Editing a nanobody against an SCP2 domain-containing protein

Our target is an SCP2 domain-containing protein from Micromonosporaceae: MSEATTAFFKDLERRGYEPLLMKTTGTVRFDLHEGAHTTHWFVRIDRGQLRVSREDLKADATIGLSPALFEELAAGRKHGIAASLRGDLTVSGDPRLFVQVERLFPGDPHSRGPRPAFEREVR

Our starting binder is this nanobody, numbered sequentially along its chain: EVQLVESGGGVVQPGGSLRLSCAASGFTSEYYSMYWYRQAAGIERELIASIYYDGLTGYADSVKGRFTISRDNSENTMYLQMNSLRAEDTGLYYCVKAVLHRVSPGTYRLEVHWGQGTLVTVSS

Here is the predicted structure of the unmutated complex.
């Protein structure tokens, strides 16, 4: 398991709150597949509050990808959309949670990420 | 089959405005996100704006306050309103759509589609 992967989840745990997920509640499990070996990371989200664990429990959404792809997402070398160019990312369960959780990953090192939904243009 | 067609690029003076459009057609999914990327010569593509299926938007610091991403009521067309344009905004602007495609019951694969790009040139 890479240091970049561990650092990403430790940073999430230290941060504790993500404003881009303030309307999100649910559980997401990341399954990092490397051959026959799978590593699990479990993220609980309660209206933006984040808790990370190594629980191997059923989540509302399960995201399957390689450790190498995860490292690229965590390091900001790929935004989530670019990561799928390899065809290695799958989602089981609630697809809404996947789209919302993608907001946890850095895109551009200078980007602040997406703004809250309240800024939507309503017409 | 998802197709993306960008339009609205052109030549404009510094301080001017342009409005880019991206018309999406083909397979639709309620779980999607759309993006604008730009690429200046000799530089890697830069994510500059995002809009998610729930209406949340995001911007790179380099364009925040000057650019606005939006979509029409049908959600088939995405826009980028570009104000207070600067020379460094010159580049090829791509529309990108990521959708979750169902491959079996309860399982999805993320699919990403890129447009061909529309050129924006900011010069006196």
């Amino acid at each position: 398991m890479s240091e970049a992967t561990t650092a990403f989840f430790k940073d999430l745990e230290r941060r504790g709150y993500e404003p881009l997920l303030m309307k999100t509640t649910g559980t997401v499990r990341f399954d990092l597949h490397e051959g026959a070996h799978t590593t699990h990371w479990f993220v609980r989200i309660d209206r933006g509050q984040l808790r990370v664990s190594r629980e191997d429990l059923k989540a509302d959404a399960t995201i399957g990808l390689s450790p190498a792809l995860f490292e690229e997402l965590a390091a900001g070398r790929k935004h989530g959309i670019a990561a799928s160019l390899r065809g290695d990312l799958t989602v089981s369960g609630d697809p809404r949670l996947f789209v919302q959780v993608e907001r946890l990953f850095p895109g551009d090192p200078h980007s602040r990420g997406p703004r809250p939904a309240f800024e939507r243009e309503v017409r | 089959e998802v197709q993306l067609v960008e339009s609205g690029g052109g030549v404009v003076q510094p301080g001017g405005s342009l409005r880019l459009s991206c018309a999406a057609s083909g397979f639709t999914s309620e779980y999607y996100s759309m993006y604008w990327y730009r690429q200046a010569a000799g530089i890697e593509r830069e994510l500059i704006a995002s809009i998610y299926y729930d209406g949340l938007t995001g911007y790179a610091d380099s364009v925040k306050g000057r650019f606005t991403i939006s979509r029409d009521n049908s959600e088939n067309t995405m826009y980028l309103q570009m104000n207070s344009l600067r020379a460094e905004d010159t580049g090829l602007y791509y529309c990108v759509k990521a959708v979750l495609h169902r491959v079996s019951p309860g399982t999805y694969r993320l699919e990403v589609h890129w447009g061909q790009g529309t050129l924006v040139t900011v010069s006196s």

All the structures and binding effects described here are computed predictions, and none has been measured.

1. We begin with G55D, in CDR2, which is predicted to be neutral. Neither glycine nor aspartate keeps a lasting contact with the target, which may explain why the added charge matters little, even though the pose shifts. The starting nanobody remains the template, meaning the best design so far, on which each variant is built and against which it is judged.

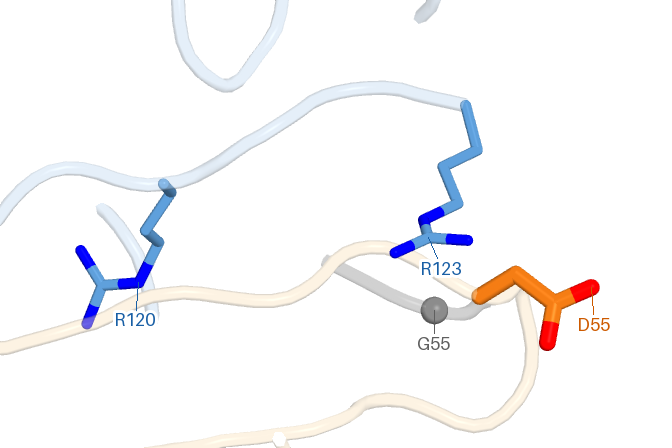
G55D is shown with the old side chain in gray, the new one in orange, and target residues R120 and R123 in blue. In every panel, a dashed line is a polar contact in that particular model; the description keeps to bonds found in a majority of the models.

2. L56Y+T57A+L110V+V112W, spanning CDR2 and CDR3, is predicted to be damaging. In the template, binder L56 rests against target R103, while L110 and V112 cover the target's hydrophobic F98 and L85; T57 only grazes target R115. The variant cannot be placed reliably on the target. Resizing the CDR3 side chains may spoil their fit, but we cannot single out an edit.

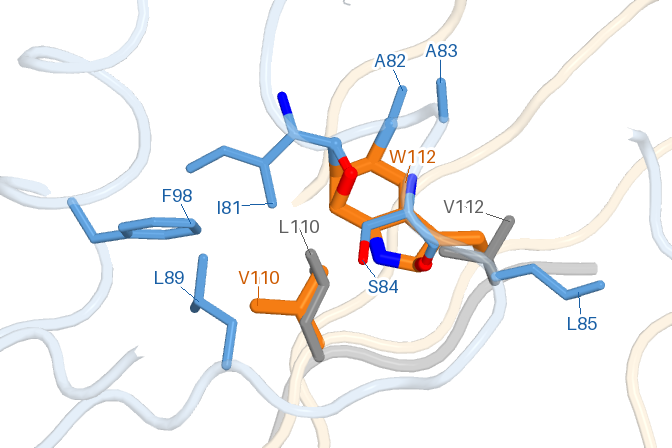
The V112W and L110V edits appear with target residues including A82, L85, L89 and F98.

3. G55E is predicted to be tolerated, without improving on the template. Glutamate reaches farther than aspartate, yet it too finds no steady partner. Together, the two acidic replacements suggest that this CDR2 position has room for a side chain but gains nothing from a negative charge.

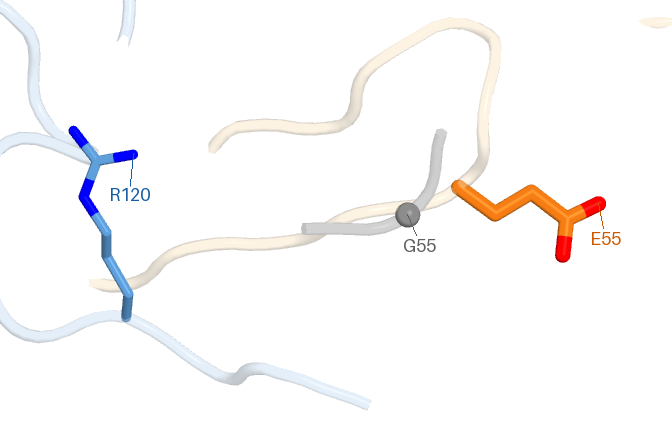
G55E is drawn alongside target R120.

4. For T107R, in CDR3, the predicted effect is deleterious. The threonine only brushes V91 and S92 on a target strand, and with arginine no dependable complex emerges. So light a contact does not explain the loss. Perhaps the long, charged side chain disturbs its binder neighbors, G106 and Y108, which both hydrogen-bond to the target's backbone.

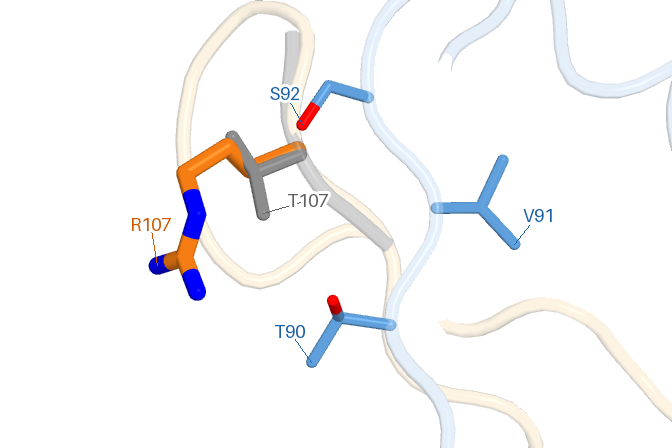
T107R is shown with target T90, V91 and S92.

5. Y53L+L56N+G106A+L110V is predicted to be damaging. In the template's CDR2, Y53 lies against target R96 and V99 and hydrogen-bonds to Q100, while L56 meets target R103. In CDR3, G106 makes a backbone hydrogen bond with target G93, and L110 contacts target F98. With all these sites altered and no trustworthy pose to inspect, the cause stays unresolved.

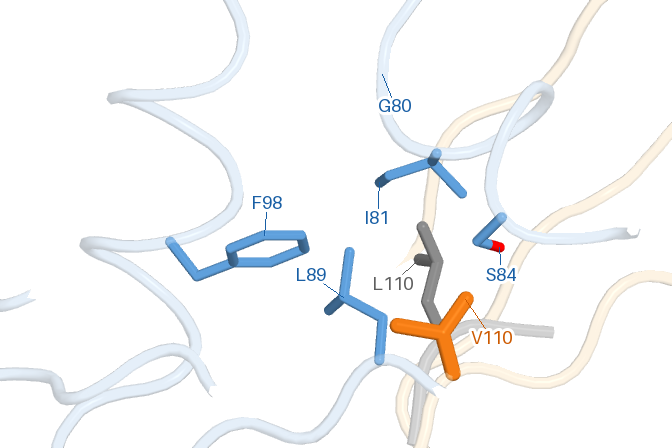
The L110V edit appears with target residues including I81, L89 and F98.

6. Y108I, in CDR3, is predicted to be strongly deleterious. The tyrosine pairs its backbone with target V91 and lies against P95, whereas the isoleucine variant has no convincing bound arrangement. Aromatic rings often stack well on proline. Since isoleucine could in principle make the same backbone bond, we can infer that the tyrosine side chain helps hold this loop in place.

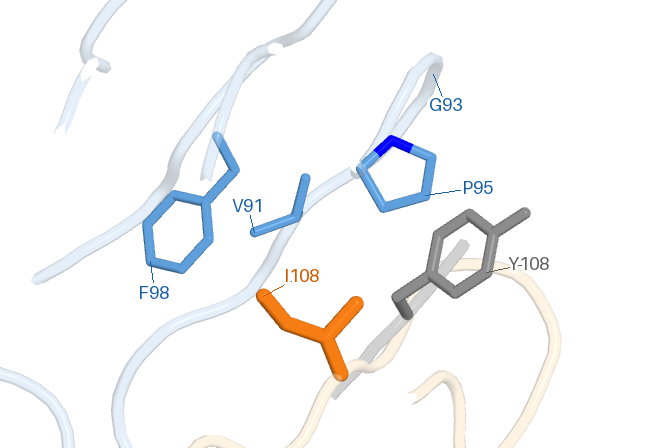
Y108I is drawn with target V91, G93, P95 and F98.

7. L56F, in CDR2, is predicted to be strongly advantageous. Leucine contacts target R103; phenylalanine keeps that contact and also reaches L20 in a target loop. The pose shifts, and binder L110 picks up target L89. The broader ring plausibly bridges the leucine and the long arginine side chain, burying more nonpolar surface. This variant becomes the template.

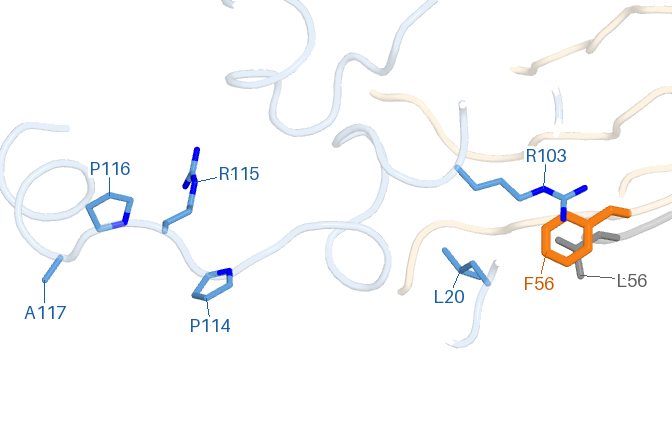
L56F is shown with target L20, R103 and the stretch from P114 to A117.

8. With Y32L+S33Y+L100V+G106S, we get a change predicted to be severely damaging. In the template, CDR1 residues Y32 and S33 skim target V99 and E102, respectively. In CDR3, L100 sits on target P95 and F98, and G106 bonds to the backbone of target G93. The variant's placement is uncertain, so crowding at position 33 and lost packing at 100 are only possibilities.

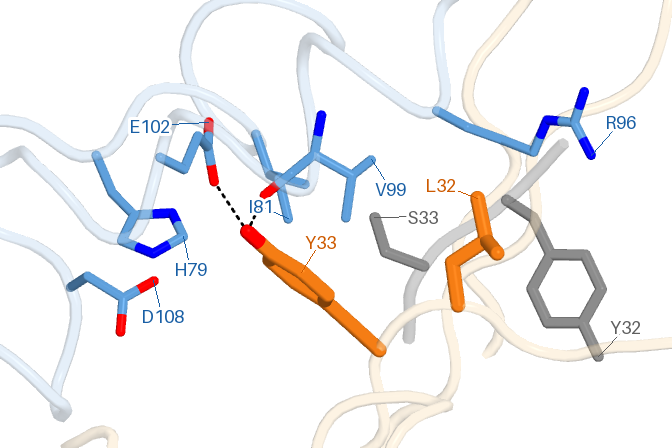
The S33Y and Y32L edits appear with target residues including R96, V99 and E102.

9. Y52F is predicted to be neutral. This CDR2 tyrosine leans on V99 in a target helix, and phenylalanine touches both V99 and R103. The hydroxyl therefore seems dispensable as long as the ring remains. The added contact brings no clear advantage, and the template keeps Y52.

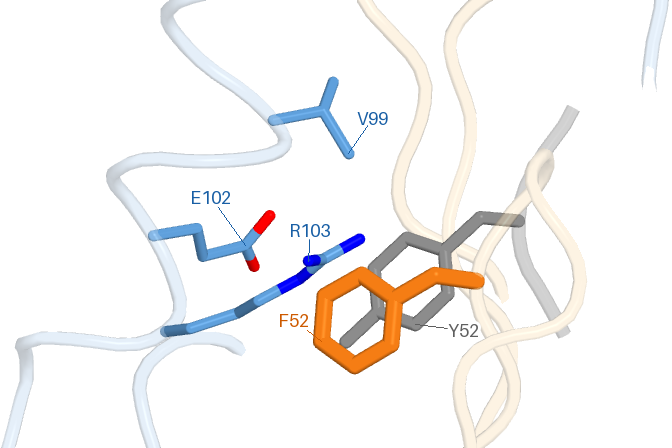
Y52F is drawn with target V99, E102 and R103.

10. In CDR1, Y31E is predicted to be highly deleterious. Tyrosine lies across target P95 and R96, but glutamate holds on to neither. The pose moves, and binder framework residue Y37 loses its packing against target H79. We might expect glutamate to pair with the arginine, yet no stable salt bridge appears. Ring packing seems to be what suits this site.

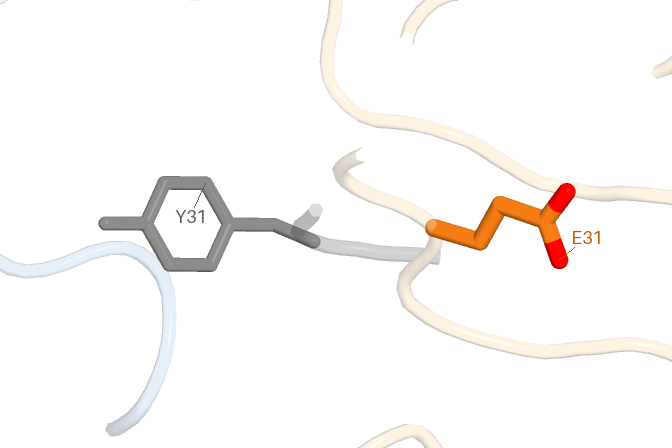
Y31E is shown with the old binder laid onto the new pose and no target residue near enough to draw.

11. F56P+V96L+L100V+Y108F, across CDR2 and CDR3, is predicted to be severely damaging. It removes the ring that meets target L20 and R103, shortens binder L100 beside target P95 and F98, and takes the hydroxyl from Y108. Binder V96 has only glancing contact with target A82 beforehand. No reliable pose results. Losing F56 is a reasonable suspect given variant 7, though the other edits may share the blame.

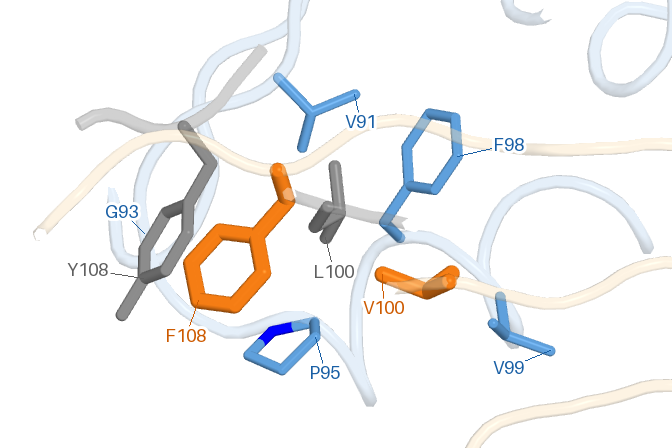
The Y108F and L100V edits appear with target V91, G93, P95, F98 and V99.

12. L100Y, in CDR3, is predicted to be strongly deleterious. Leucine fits against target P95 and F98, and tyrosine extends that reach to V91 and V99. But the pose shifts: despite new contacts elsewhere, binder L110 loses target F98 and binder Y35 loses target A82. The larger ring may wedge neighboring surfaces apart, so touching more residues need not mean fitting better.

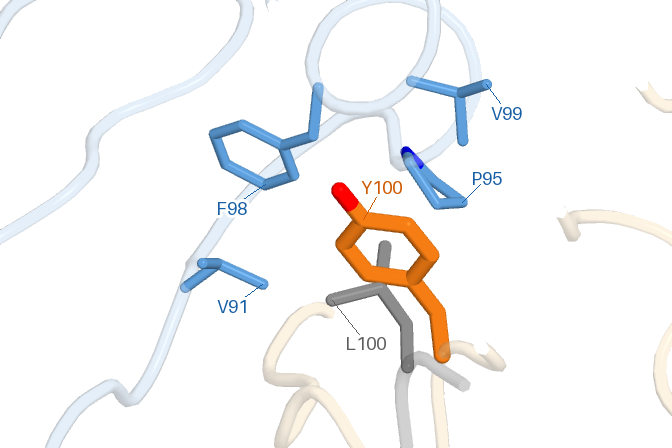
L100Y is drawn with target V91, P95, F98 and V99.

13. The prediction for Y32K, in CDR1, is that it is severely damaging. Tyrosine makes only faint contact with target V99, and lysine has no lasting partner, while other binder residues gain contacts with target P109 and H110. These contacts do not explain the result. The ring may support the loop's shape, or a positive charge may be unwelcome near the target's arginine-bearing helix.

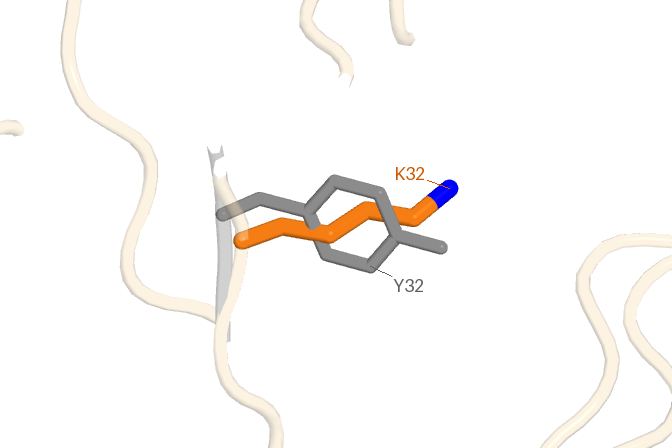
Y32K is shown with no target residue close enough to draw.

14. Y35R, in CDR1, is predicted to be tolerated, with no net gain. Tyrosine rests on target A82 and hydrogen-bonds to E102; arginine instead forms salt bridges with target E102 and D108. In the shifted pose, binder L47 and S50 gain packing on target P109, while Y37 and V112 lose theirs on target A83 and L85. The gains and losses apparently cancel, and the template keeps Y35.

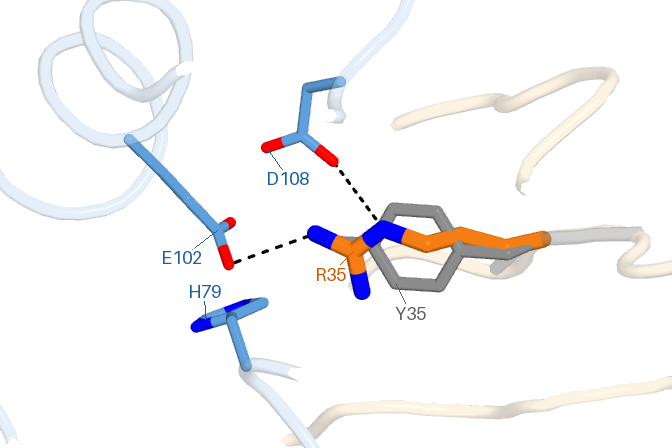
Y35R appears with target H79, E102 and D108, with the old binder laid onto the new pose.

15. Y31F+Y53S+S104A+T107V, spread over all three CDRs, is predicted to be beneficial. Binder F31 preserves the packing on target P95 and R96, while S53 gives up the tyrosine's packing on R96 and V99 and merely grazes V99. Position 104 still has no steady contact, and V107 brushes target V91 and S92 as threonine does. The contacts offer no clear reason for the gain, and no edit can take individual credit. All four pass into the template.

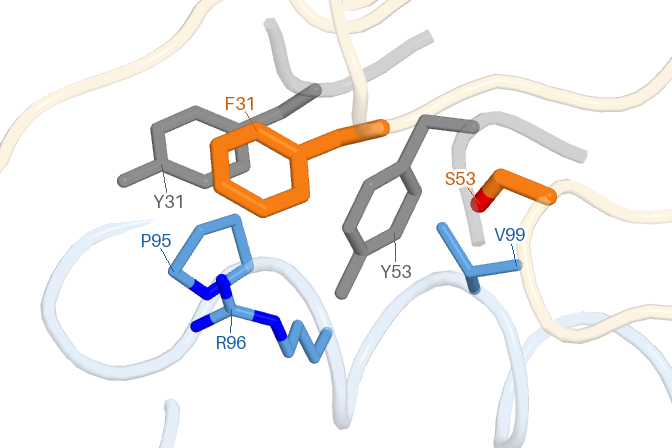
The Y31F and Y53S edits are drawn with target P95, R96 and V99.

16. For T57I, in CDR2, the predicted effect is neutral. Neither side chain engages the target consistently, so the extra hydrophobic surface probably has nothing to cover. Elsewhere, the salt bridge between binder R109 and target D88 disappears without an evident cost. The template keeps T57.

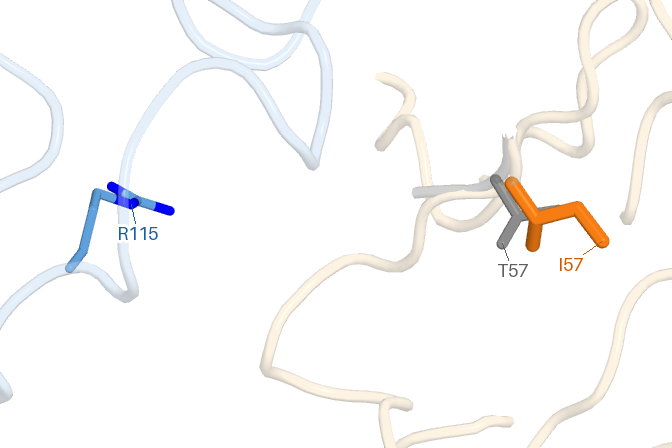
T57I is shown alongside target R115.

17. V103L, in CDR3, is predicted to be neutral. Leucine, like valine, makes no persistent contact here, so the template is unchanged. The bridge from binder R109 to target D88 drops out again, which suggests that it contributes little.

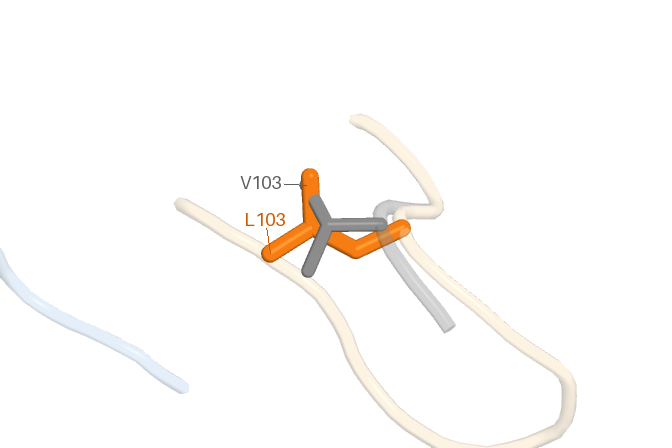
V103L is drawn with no target residue close enough to include.

18. F56L+V103L+A104S+V107N is predicted to be deleterious. In the template, F56 contacts target L20, R103 and R112, of which leucine retains only R103. Binder positions 103 and 104 still lack steady partners, and N107 touches target V91 and S92 as lightly as valine does. Reversing the edit from variant 7 is the likeliest cause, although this combination does not isolate it. The template stands.

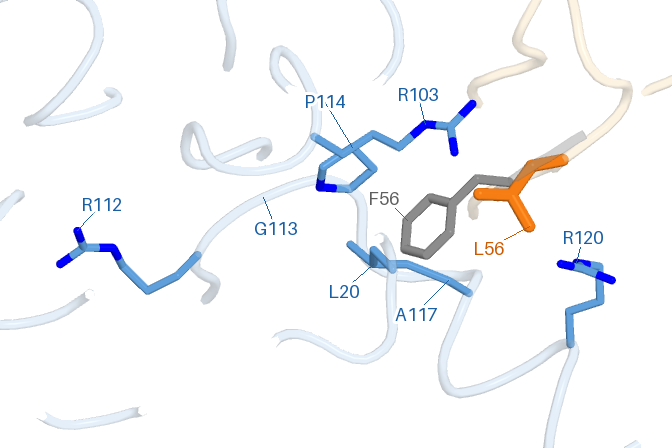
The F56L edit appears with target residues including L20, R103 and R112.

The best design overall is variant 15, which carries Y31F+Y53S+L56F+S104A+T107V relative to the start. Together these edits are predicted to be strongly advantageous, and the interface is modelled with confidence.

Here is its sequence: EVQLVESGGGVVQPGGSLRLSCAASGFTSEFYSMYWYRQAAGIERELIASIYSDGFTGYADSVKGRFTISRDNSENTMYLQMNSLRAEDTGLYYCVKAVLHRVAPGVYRLEVHWGQGTLVTVSS

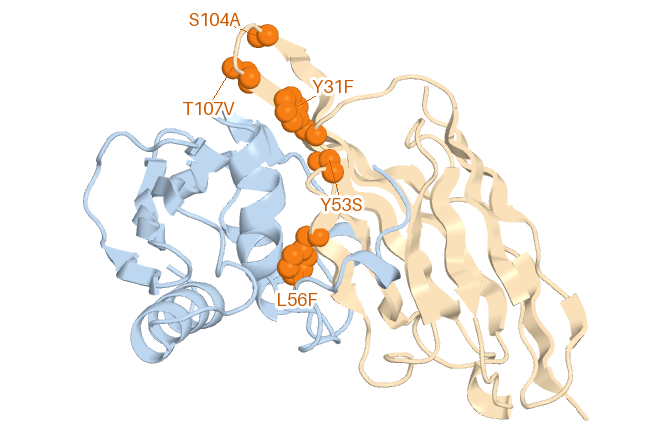
The whole final complex is shown with the target in pale blue, the binder in pale orange, and the side chains that differ from the start as orange spheres.

So what does this target want from a binder? Along its helix from P95 to R103, the predictions favor well-fitted rings and nonpolar side chains. The clearest preference is for phenylalanine at binder position 56, spanning target R103, L20 and R112. They also favor tyrosine or phenylalanine at 31 and 52, tyrosine at 108 against target P95, and leucine at 100 against target P95 and F98. Polar contacts accompany this packing in the final model: binder E30 and D54 pair with target R96 and R103, and binder S33 and Y35 hydrogen-bond to target E102.

In CDR3, the modelled backbones of G106, Y108 and L110 bond to target G93, V91 and L89, while the hydrophobic L110 and V112 cover target L85 and its surroundings. Framework residues Y37, E44, L47 and W114 meet the target around H79 and A83. These features look worth keeping, though positions 106, 110 and 112 are edited only in combinations, and the framework is untested.

The predictions argue against glutamate at binder position 31, tyrosine at 100 and isoleucine at 108. They also disfavor lysine at 32 and arginine at 107, even though those sites scarcely contact the target. Positions 55, 57 and 103 accept the single edits tried without benefit. Overall, the predictions favor preserving the CDR3 backbone pairing and matching each side chain to its space over simply adding bulk or charge.